The target is a Nudix hydrolase domain-containing protein from Alphaproteobacteria.

Target sequence: MPSLRTRLFHVYARLIRPMTLGVRALVENEKGDILLVRHTYIGGWHMPGGGVERAEPCEEALRREILEEGGIILTGPPRLIGIYSNHVSFPNDHVIVYHVTPDIWQAGKATAHGEIAEARWCSPADLPEGTTQGTRLRLEEVYRGAAPSPYWGGQKP

Starting minibinder, the first reference: SLEQLSAPQLLQMFKQYRYFLEDALALMEGEDEAQVKSIVKDIRATLAEMKDFRYKFGNGLFKNVEAIKESAISIISKAQKIVAAVVDYIAQ

Structure prediction before any mutation:
Amino acid sequence: MPSLRTRLFHVYARLIRPMTLGVRALVENEKGDILLVRHTYIGGWHMPGGGVERAEPCEEALRREILEEGGIILTGPPRLIGIYSNHVSFPNDHVIVYHVTPDIWQAGKATAHGEIAEARWCSPADLPEGTTQGTRLRLEEVYRGAAPSPYWGGQKP
Amino acid sequence: SLEQLSAPQLLQMFKQYRYFLEDALALMEGEDEAQVKSIVKDIRATLAEMKDFRYKFGNGLFKNVEAIKESAISIISKAQKIVAAVVDYIAQ
């Protein structure tokens, strides 16, 4: 069994070199609108989602976050769109984007009290002012055939 | 400097320090050594502050973004001192 000091060293090592994962959902309704959210204390409109917790599968994180933030109850498996480096905004962070089409969800109750200022169904052709670049780029890739970027905001570090 | 970070950056940092404190506590609690007991006491106090912060944040109880940042910075600063104490313990 490793010593207490050795075990603590590994705990410290995880602190100084963290990698993080986030999930985002491109949620569509029957009208072809997409769900965007605006957090109470973070600027801009973006797709619902959040951080993947320790030991949590990414699809479970997605299920949890889109229910909490947008009241979306998954009834089938979402489809992976891509994985993007978000290092420019958050060092060592990666974002995983899933497509949630109308046939695999139903309406439920959002529960993210205090964290979500507004959730809105928006046309992908007429996005609200302040929609984040990461969101805009994903929509260009999904709906307009833009070449996929490996970077969330399109910028290389 | 912590004051130059955005609220999202501070919240991400807060989460990483919380994981560190939780993991360190799990390894160190129950040890009889005085230095370890002192660190454990500080960890428990800071985790209690983090729990209170998370409750207030999740329920929209902070006055504004500046209040969120001030509280997060205070707690992160305490966590950084604990990290330093753990590093000192490891180095012995």
């Amino acid at each position: 069994m490793p010593s207490l000091r050795t075990r603590l060293f590994h705990v410290y090592a995880r602190l100084i070199r963290p990698m993080t994962l986030g999930v985002r959902a491109l949620v569509e309704n029957e009208k072809g609108d997409i769900l965007l959210v605006r957090h109470t204390y973070i600027g801009g409109w973006h797709m619902p989602g959040g951080g993947v917790e320790r030991a949590e599968p990414c699809e479970e994180a997605l299920r949890r976050e889109i229910l909490e933030e947008g009241g979306i109850i998954l009834t089938g498996p979402p489809r992976l769109i891509g994985i993007y480096s978000n290092h420019v905004s958050f060092p060592n962070d990666h974002v995983i984007v899933y497509h949630v089409t109308p046939d695999i969800w139903q309406a439920g109750k959002a529960t993210a009290h205090g964290e979500i200022a507004e959730a809105r169904w928006c046309s992908p052709a007429d996005l609200p002012e302040g929609t984040t670049q990461g969101t805009r780029l994903r929509l260009e890739e999904v709906y307009r055939g833009a070449a996929p970027s490996p970077y969330w905001g399109g910028q290389k570090p | 400097s912590l004051e130059q970070l955005s609220a999202p950056q501070l919240l991400q940092m807060f989460k990483q320090y919380r994981y560190f404190l939780e993991d360190a506590l799990a390894l160190m609690e129950g040890e009889d050594e005085a230095q370890v007991k002192s660190i454990v006491k500080d960890i428990r106090a800071t985790l209690a502050e983090m729990k209170d912060f998370r409750y207030k944040f999740g329920n929209g109880l902070f006055k504004n973004v500046e209040a969120i940042k001030e509280s997060a910075i205070s707690i992160i600063s305490k966590a950084q001192k604990i990290v330093a104490a753990v590093v000192d313990y490891i180095a012995q």

All structures and outcomes here are computed predictions, with nothing measured in a lab.

## Candidate 1

Is the binder likely to gain or lose affinity with E31L and Q92S?

Likely neither; predicted affinity holds, and the reference stays. Binder loop residue Glu31 rests against target Leu4, which leucine only grazes. At the binder's tip, Ser92 turns a faint contact with target Arg5 into a hydrogen bond. The two effects may cancel, or both may be minor.

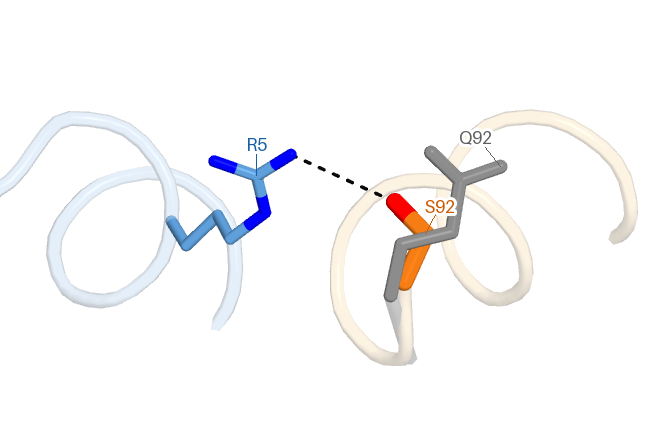
Q92S beside target Arg5, with the old side chain gray, the new one orange and target residues blue. Only one of the repeated predictions is pictured each time, with dashes for its possible hydrogen bonds; a bond that most other predictions lack is treated as absent in the text.

## Candidate 2

What verdict would you give Q9L with A24Q?

Strongly unfavourable; predicted binding falls sharply, and both are dropped. In the reference's first helix, Gln9 lies against target Phe90, and Ala24 brushes target Leu8 and Val11. The candidate cannot be placed reliably, so its contacts are unknown. A larger, polar residue at 24 may crowd that hydrophobic patch, but neither change is isolated.

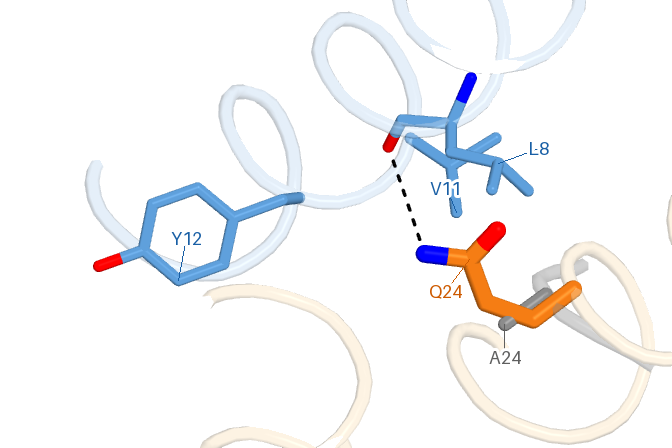
A24Q with target Leu8, Val11 and Tyr12.

## Candidate 3

What do you predict Q12H with V36I does to target engagement?

Probably nothing, so the reference stands. Binder His12 keeps glutamine's contact with target Phe90 and adds Thr20. In the second helix, Ile36 skims target Leu4, where valine has no steady partner. Binder loop residues 60 to 62 also engage target Tyr41, yet the extra contacts bring no evident benefit.

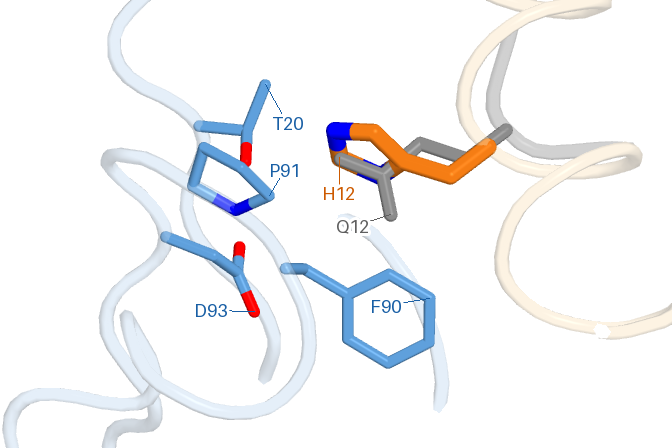
Q12H with target Thr20, Phe90, Pro91 and Asp93.

## Candidate 4

Do Q16L and V87I cost us any binding?

No, predicted binding improves, and both enter the reference. Binder Gln16 lightly touches target Leu15, Pro18 and Thr20, whereas leucine settles against Pro18. In the third helix, Ile87 meets target Tyr12 as valine does. Binder Arg18 also gains a salt bridge to target Glu53. Better nonpolar packing is plausible, though the credit cannot be divided.

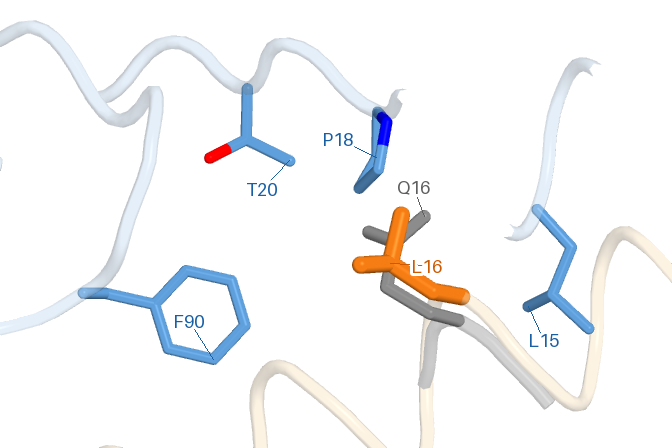
Q16L with target Leu15, Pro18, Thr20 and Phe90.

## Candidate 5

Do G58K and V83A make a better or a worse binder?

A better one, by prediction, and both carry forward. Binder residue 58, in the second helix, only brushes target Gly114 and Glu115 either way. Ala83 trades valine's packing against target Tyr12 and Leu15 for a light touch on Leu15. These contacts do not explain the gain, although lysine may be attracted to the acidic Glu115.

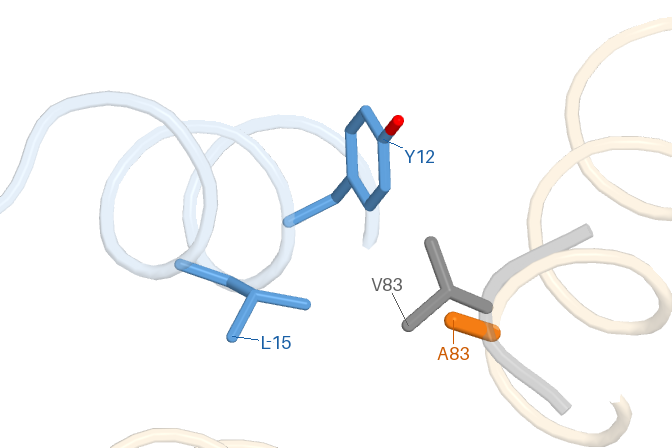
V83A with target Tyr12 and Leu15.

## Candidate 6

Is affinity likely to rise or fall with L16Q and K58G?

It is predicted to fall steeply, so the reference keeps Leu16 and Lys58. Binder Gln16 still meets target Pro18, and Gly58 still skims target Gly114 and Glu115. With the partners unchanged, the loss may reflect chemistry: a polar amide against proline, a missing positive charge, or both.

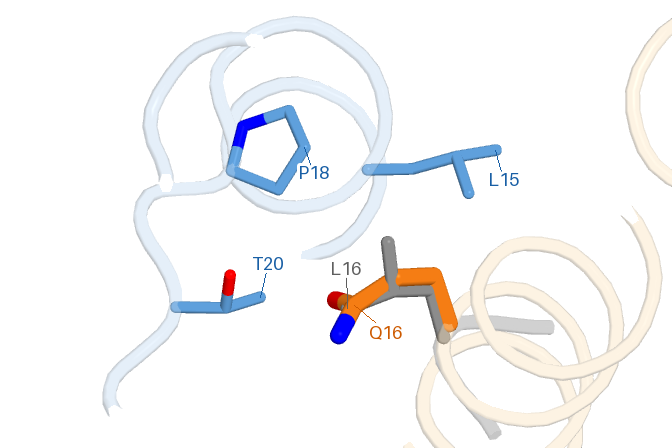
L16Q with target Leu15, Pro18 and Thr20.

## Candidate 7

How would you judge K15Q with Y19E?

Unfavourable; modelled binding goes down, and neither is kept. In the binder's first helix, Gln15, like lysine, grazes target Val52 and Glu53. Binder Tyr19 hydrogen-bonds to target Glu53 and leans on Arg54; glutamate keeps only the latter contact and may repel Glu53. Binder Val65 also loses its contact with target Tyr41.

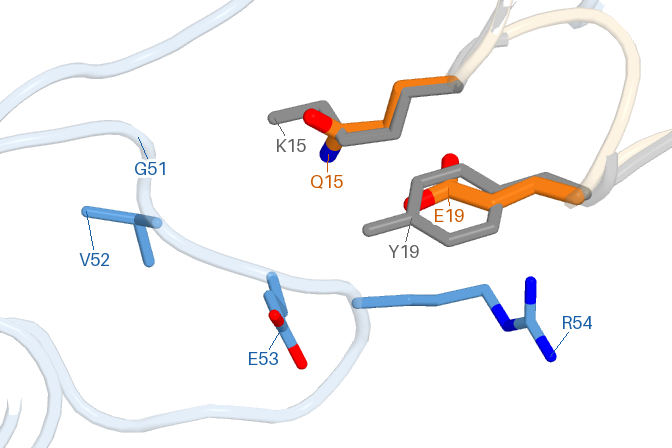
Y19E and K15Q with target Gly51, Val52, Glu53 and Arg54.

## Candidate 8

What follows for engagement when K15Q is paired with V65I?

No shift is expected, and the reference remains. Binder Gln15 is again peripheral. In the third helix, Ile65 touches target Tyr41 more lightly than valine and brushes Ile42. Binder Leu11 leaves Tyr41, while Gly60 and Phe62 engage it. Tolerance of K15Q here suggests that Y19E drives the previous loss.

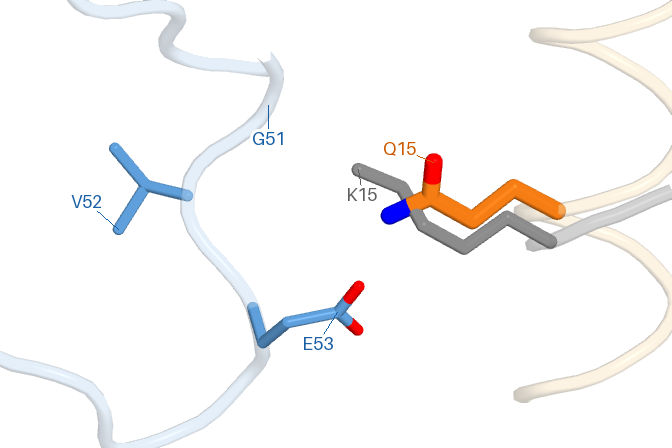
K15Q with target Gly51, Val52 and Glu53.

## Candidate 9

Is there a binding cost to Q12H with D23W?

Yes, a large predicted one, and both are discarded. Asp23, in the binder's first helix, forms salt bridges with target Arg14 and Arg54. Tryptophan lies against both but cannot balance their charge, and binder Glu22 also loses its bridge to Arg54. Binder His12 reaches target Phe90 but lacks the hydrogen bond that Gln12 now makes to Thr20. Since Q12H is tolerated in candidate 3, the lost bridges are the likelier cause.

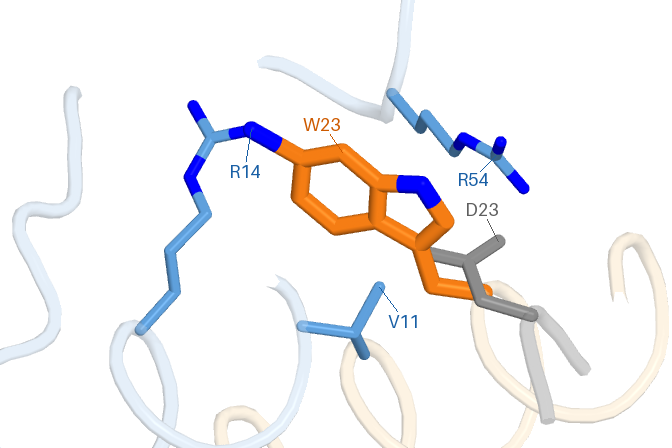
D23W with target Val11, Arg14 and Arg54.

## Candidate 10

Would you expect a better or a worse binder from Y19M and K58R?

Worse, as modelled, so neither is adopted. Binder Met19 loses tyrosine's hydrogen bond to target Glu53 and scarcely reaches Arg54. Binder Arg58 turns a faint contact with target Gly114 into a backbone hydrogen bond, and contacts around target Tyr41 rearrange. Both candidates lacking Tyr19 decline, suggesting that its ring and hydroxyl matter.

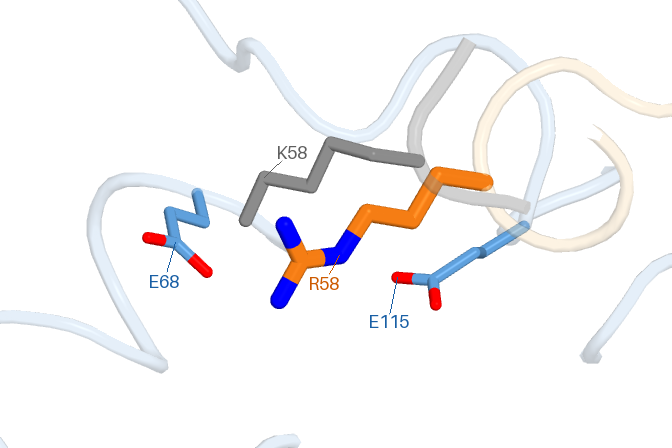
K58R with target Glu68 and Glu115.

## Candidate 11

Should K15R with F20S gain or lose affinity?

A heavy loss is predicted, leaving the reference in place. Phe20, in the binder's first helix, nestles among target Val11, Tyr12 and Leu15; serine retains only Tyr12, and binder Ile87 loses that partner. Arg15, unlike lysine, hydrogen-bonds to the backbone of target Val52, but this apparently cannot make up for the lost hydrophobic packing.

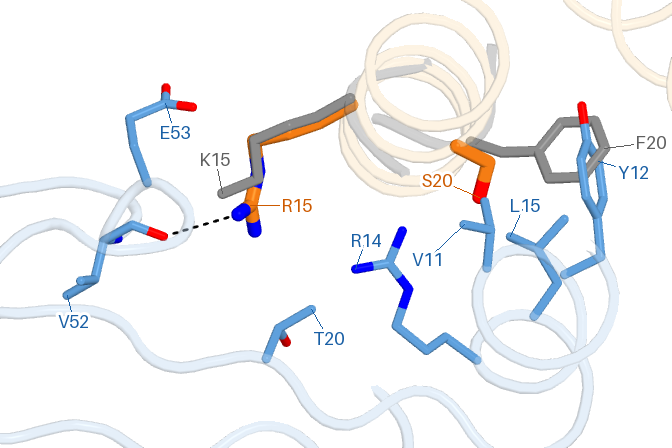
F20S and K15R with target Val11, Tyr12, Leu15, Val52 and Glu53.

## Candidate 12

What is your verdict on F20V with I90V?

Very unfavourable; computed binding drops sharply, and neither carries forward. Binder Val20 reaches target Val11 and Leu15 but misses Tyr12. Near the end of the third helix, Val90 keeps isoleucine's contacts with target Leu8 and Phe9 and adds Arg5. Position 20 probably needs size or aromatic character as well as hydrophobicity.

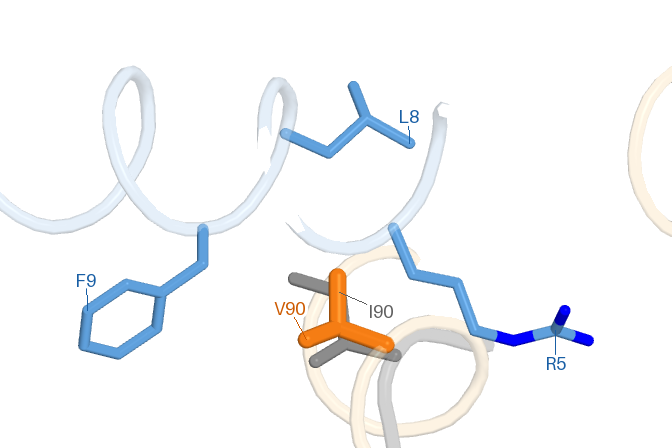
I90V with target Arg5, Leu8 and Phe9.

## Candidate 13

How should engagement respond to K58H with I90E?

It is predicted to stay level, so the reference is unchanged. Binder His58 hydrogen-bonds to target Glu115 and, through its backbone, to Gly114, both of which lysine merely grazes. Binder Glu90 keeps target Phe9 but exchanges Leu8 for Arg5. Unless His58 masks a cost, position 90 is tolerant, which points further to F20V in candidate 12.

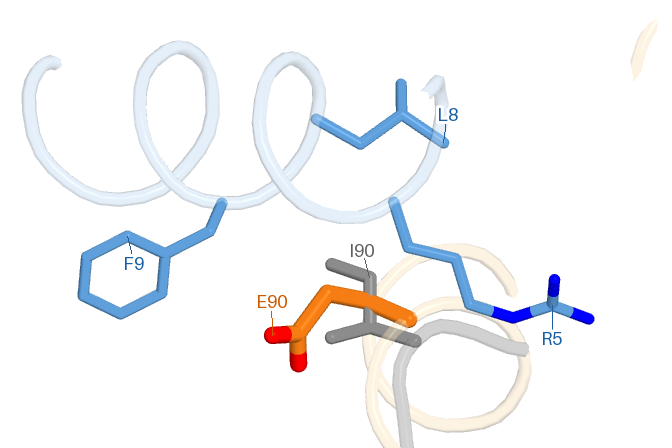
I90E with target Arg5, Leu8 and Phe9.

## Candidate 14

Do we give up any binding with Q12H and K69R?

No; predicted binding holds, though neither change is kept. Binder His12 again touches target Thr20 and Phe90 without glutamine's hydrogen bond, and contacts shift around target Tyr41. Neither lysine nor arginine at third-helix position 69 steadily touches the target, consistent with a flat result.

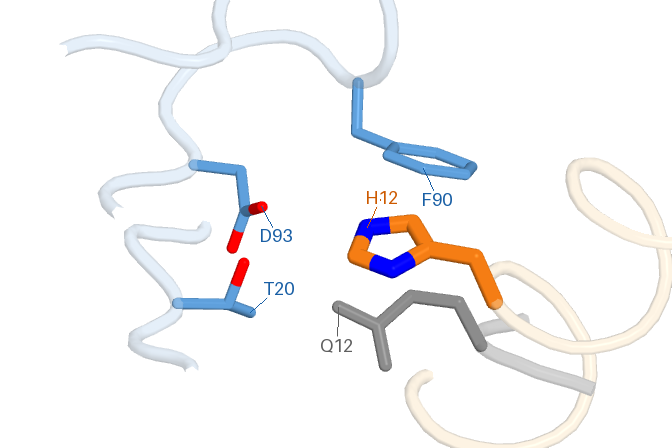
Q12H with target Thr20, Phe90 and Asp93.

## Candidate 15

Is the binder better or worse with Q12I and I68V?

Far better, by prediction, and both join the reference. Binder Ile12 gives up glutamine's hydrogen bond to target Thr20 and sits against Phe90. In the third helix, Val68 meets target Tyr41 more fully than isoleucine does. Binder Leu16 adds target Thr20, while Lys58 and Gly60 gain backbone hydrogen bonds to target Glu115 and Tyr41, respectively. Those bonds also appear in candidate 14, so nonpolar fit against the two aromatic rings is the likelier explanation, though neither change is isolated.

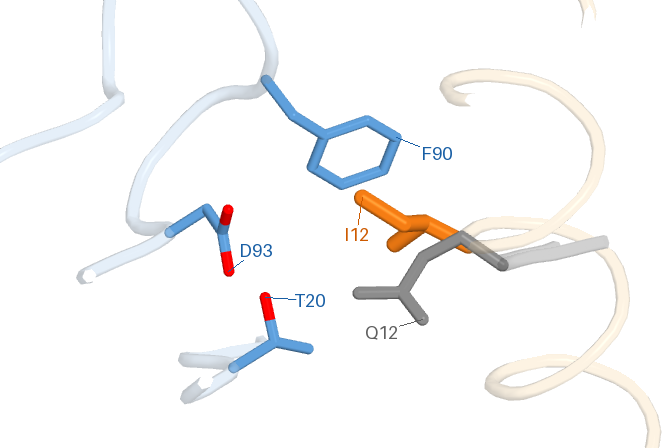
Q12I with target Thr20, Phe90 and Asp93.

## What the predictions favour

Candidate 15 is the best overall, carrying Q12I, Q16L, G58K, I68V, V83A and V87I. It is predicted to bind far better than the start, with a confidently modelled interface.

Final sequence: SLEQLSAPQLLIMFKLYRYFLEDALALMEGEDEAQVKSIVKDIRATLAEMKDFRYKFKNGLFKNVEAVKESAISIISKAQKIAAAVIDYIAQ

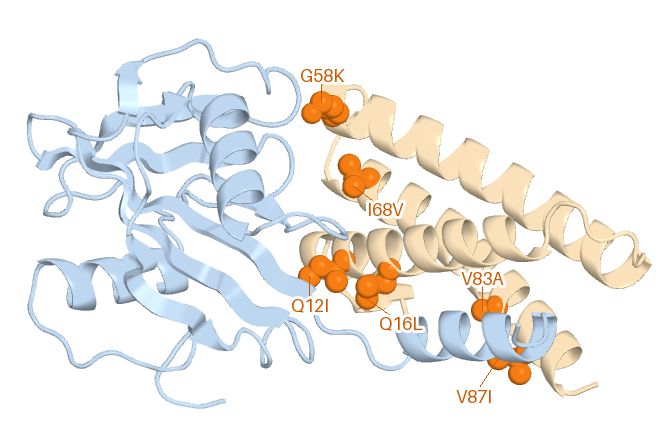
The final complex, with the target pale blue, the binder pale orange and side chains that differ from the start as orange spheres.

Because changes come in pairs, preferences at single positions are inferences. The predictions favour a binder whose first helix carries much of the interface: a large aromatic at 20 for target Val11, Tyr12 and Leu15; an acid at 23 for target Arg14 and Arg54; tyrosine at 19 for target Glu53 and Arg54; and aliphatic residues at 12 and 16 for target Phe90 and Pro18.

Elsewhere, they favour binder Lys58 near target Glu115, Val68 against target Tyr41, Ile87 against target Tyr12 and a small residue at 83. They disfavour shrinking binder Phe20, replacing Tyr19 or Asp23, returning glutamine to 16 and possibly enlarging Ala24. Extra contacts alone are no assurance of stronger predicted binding.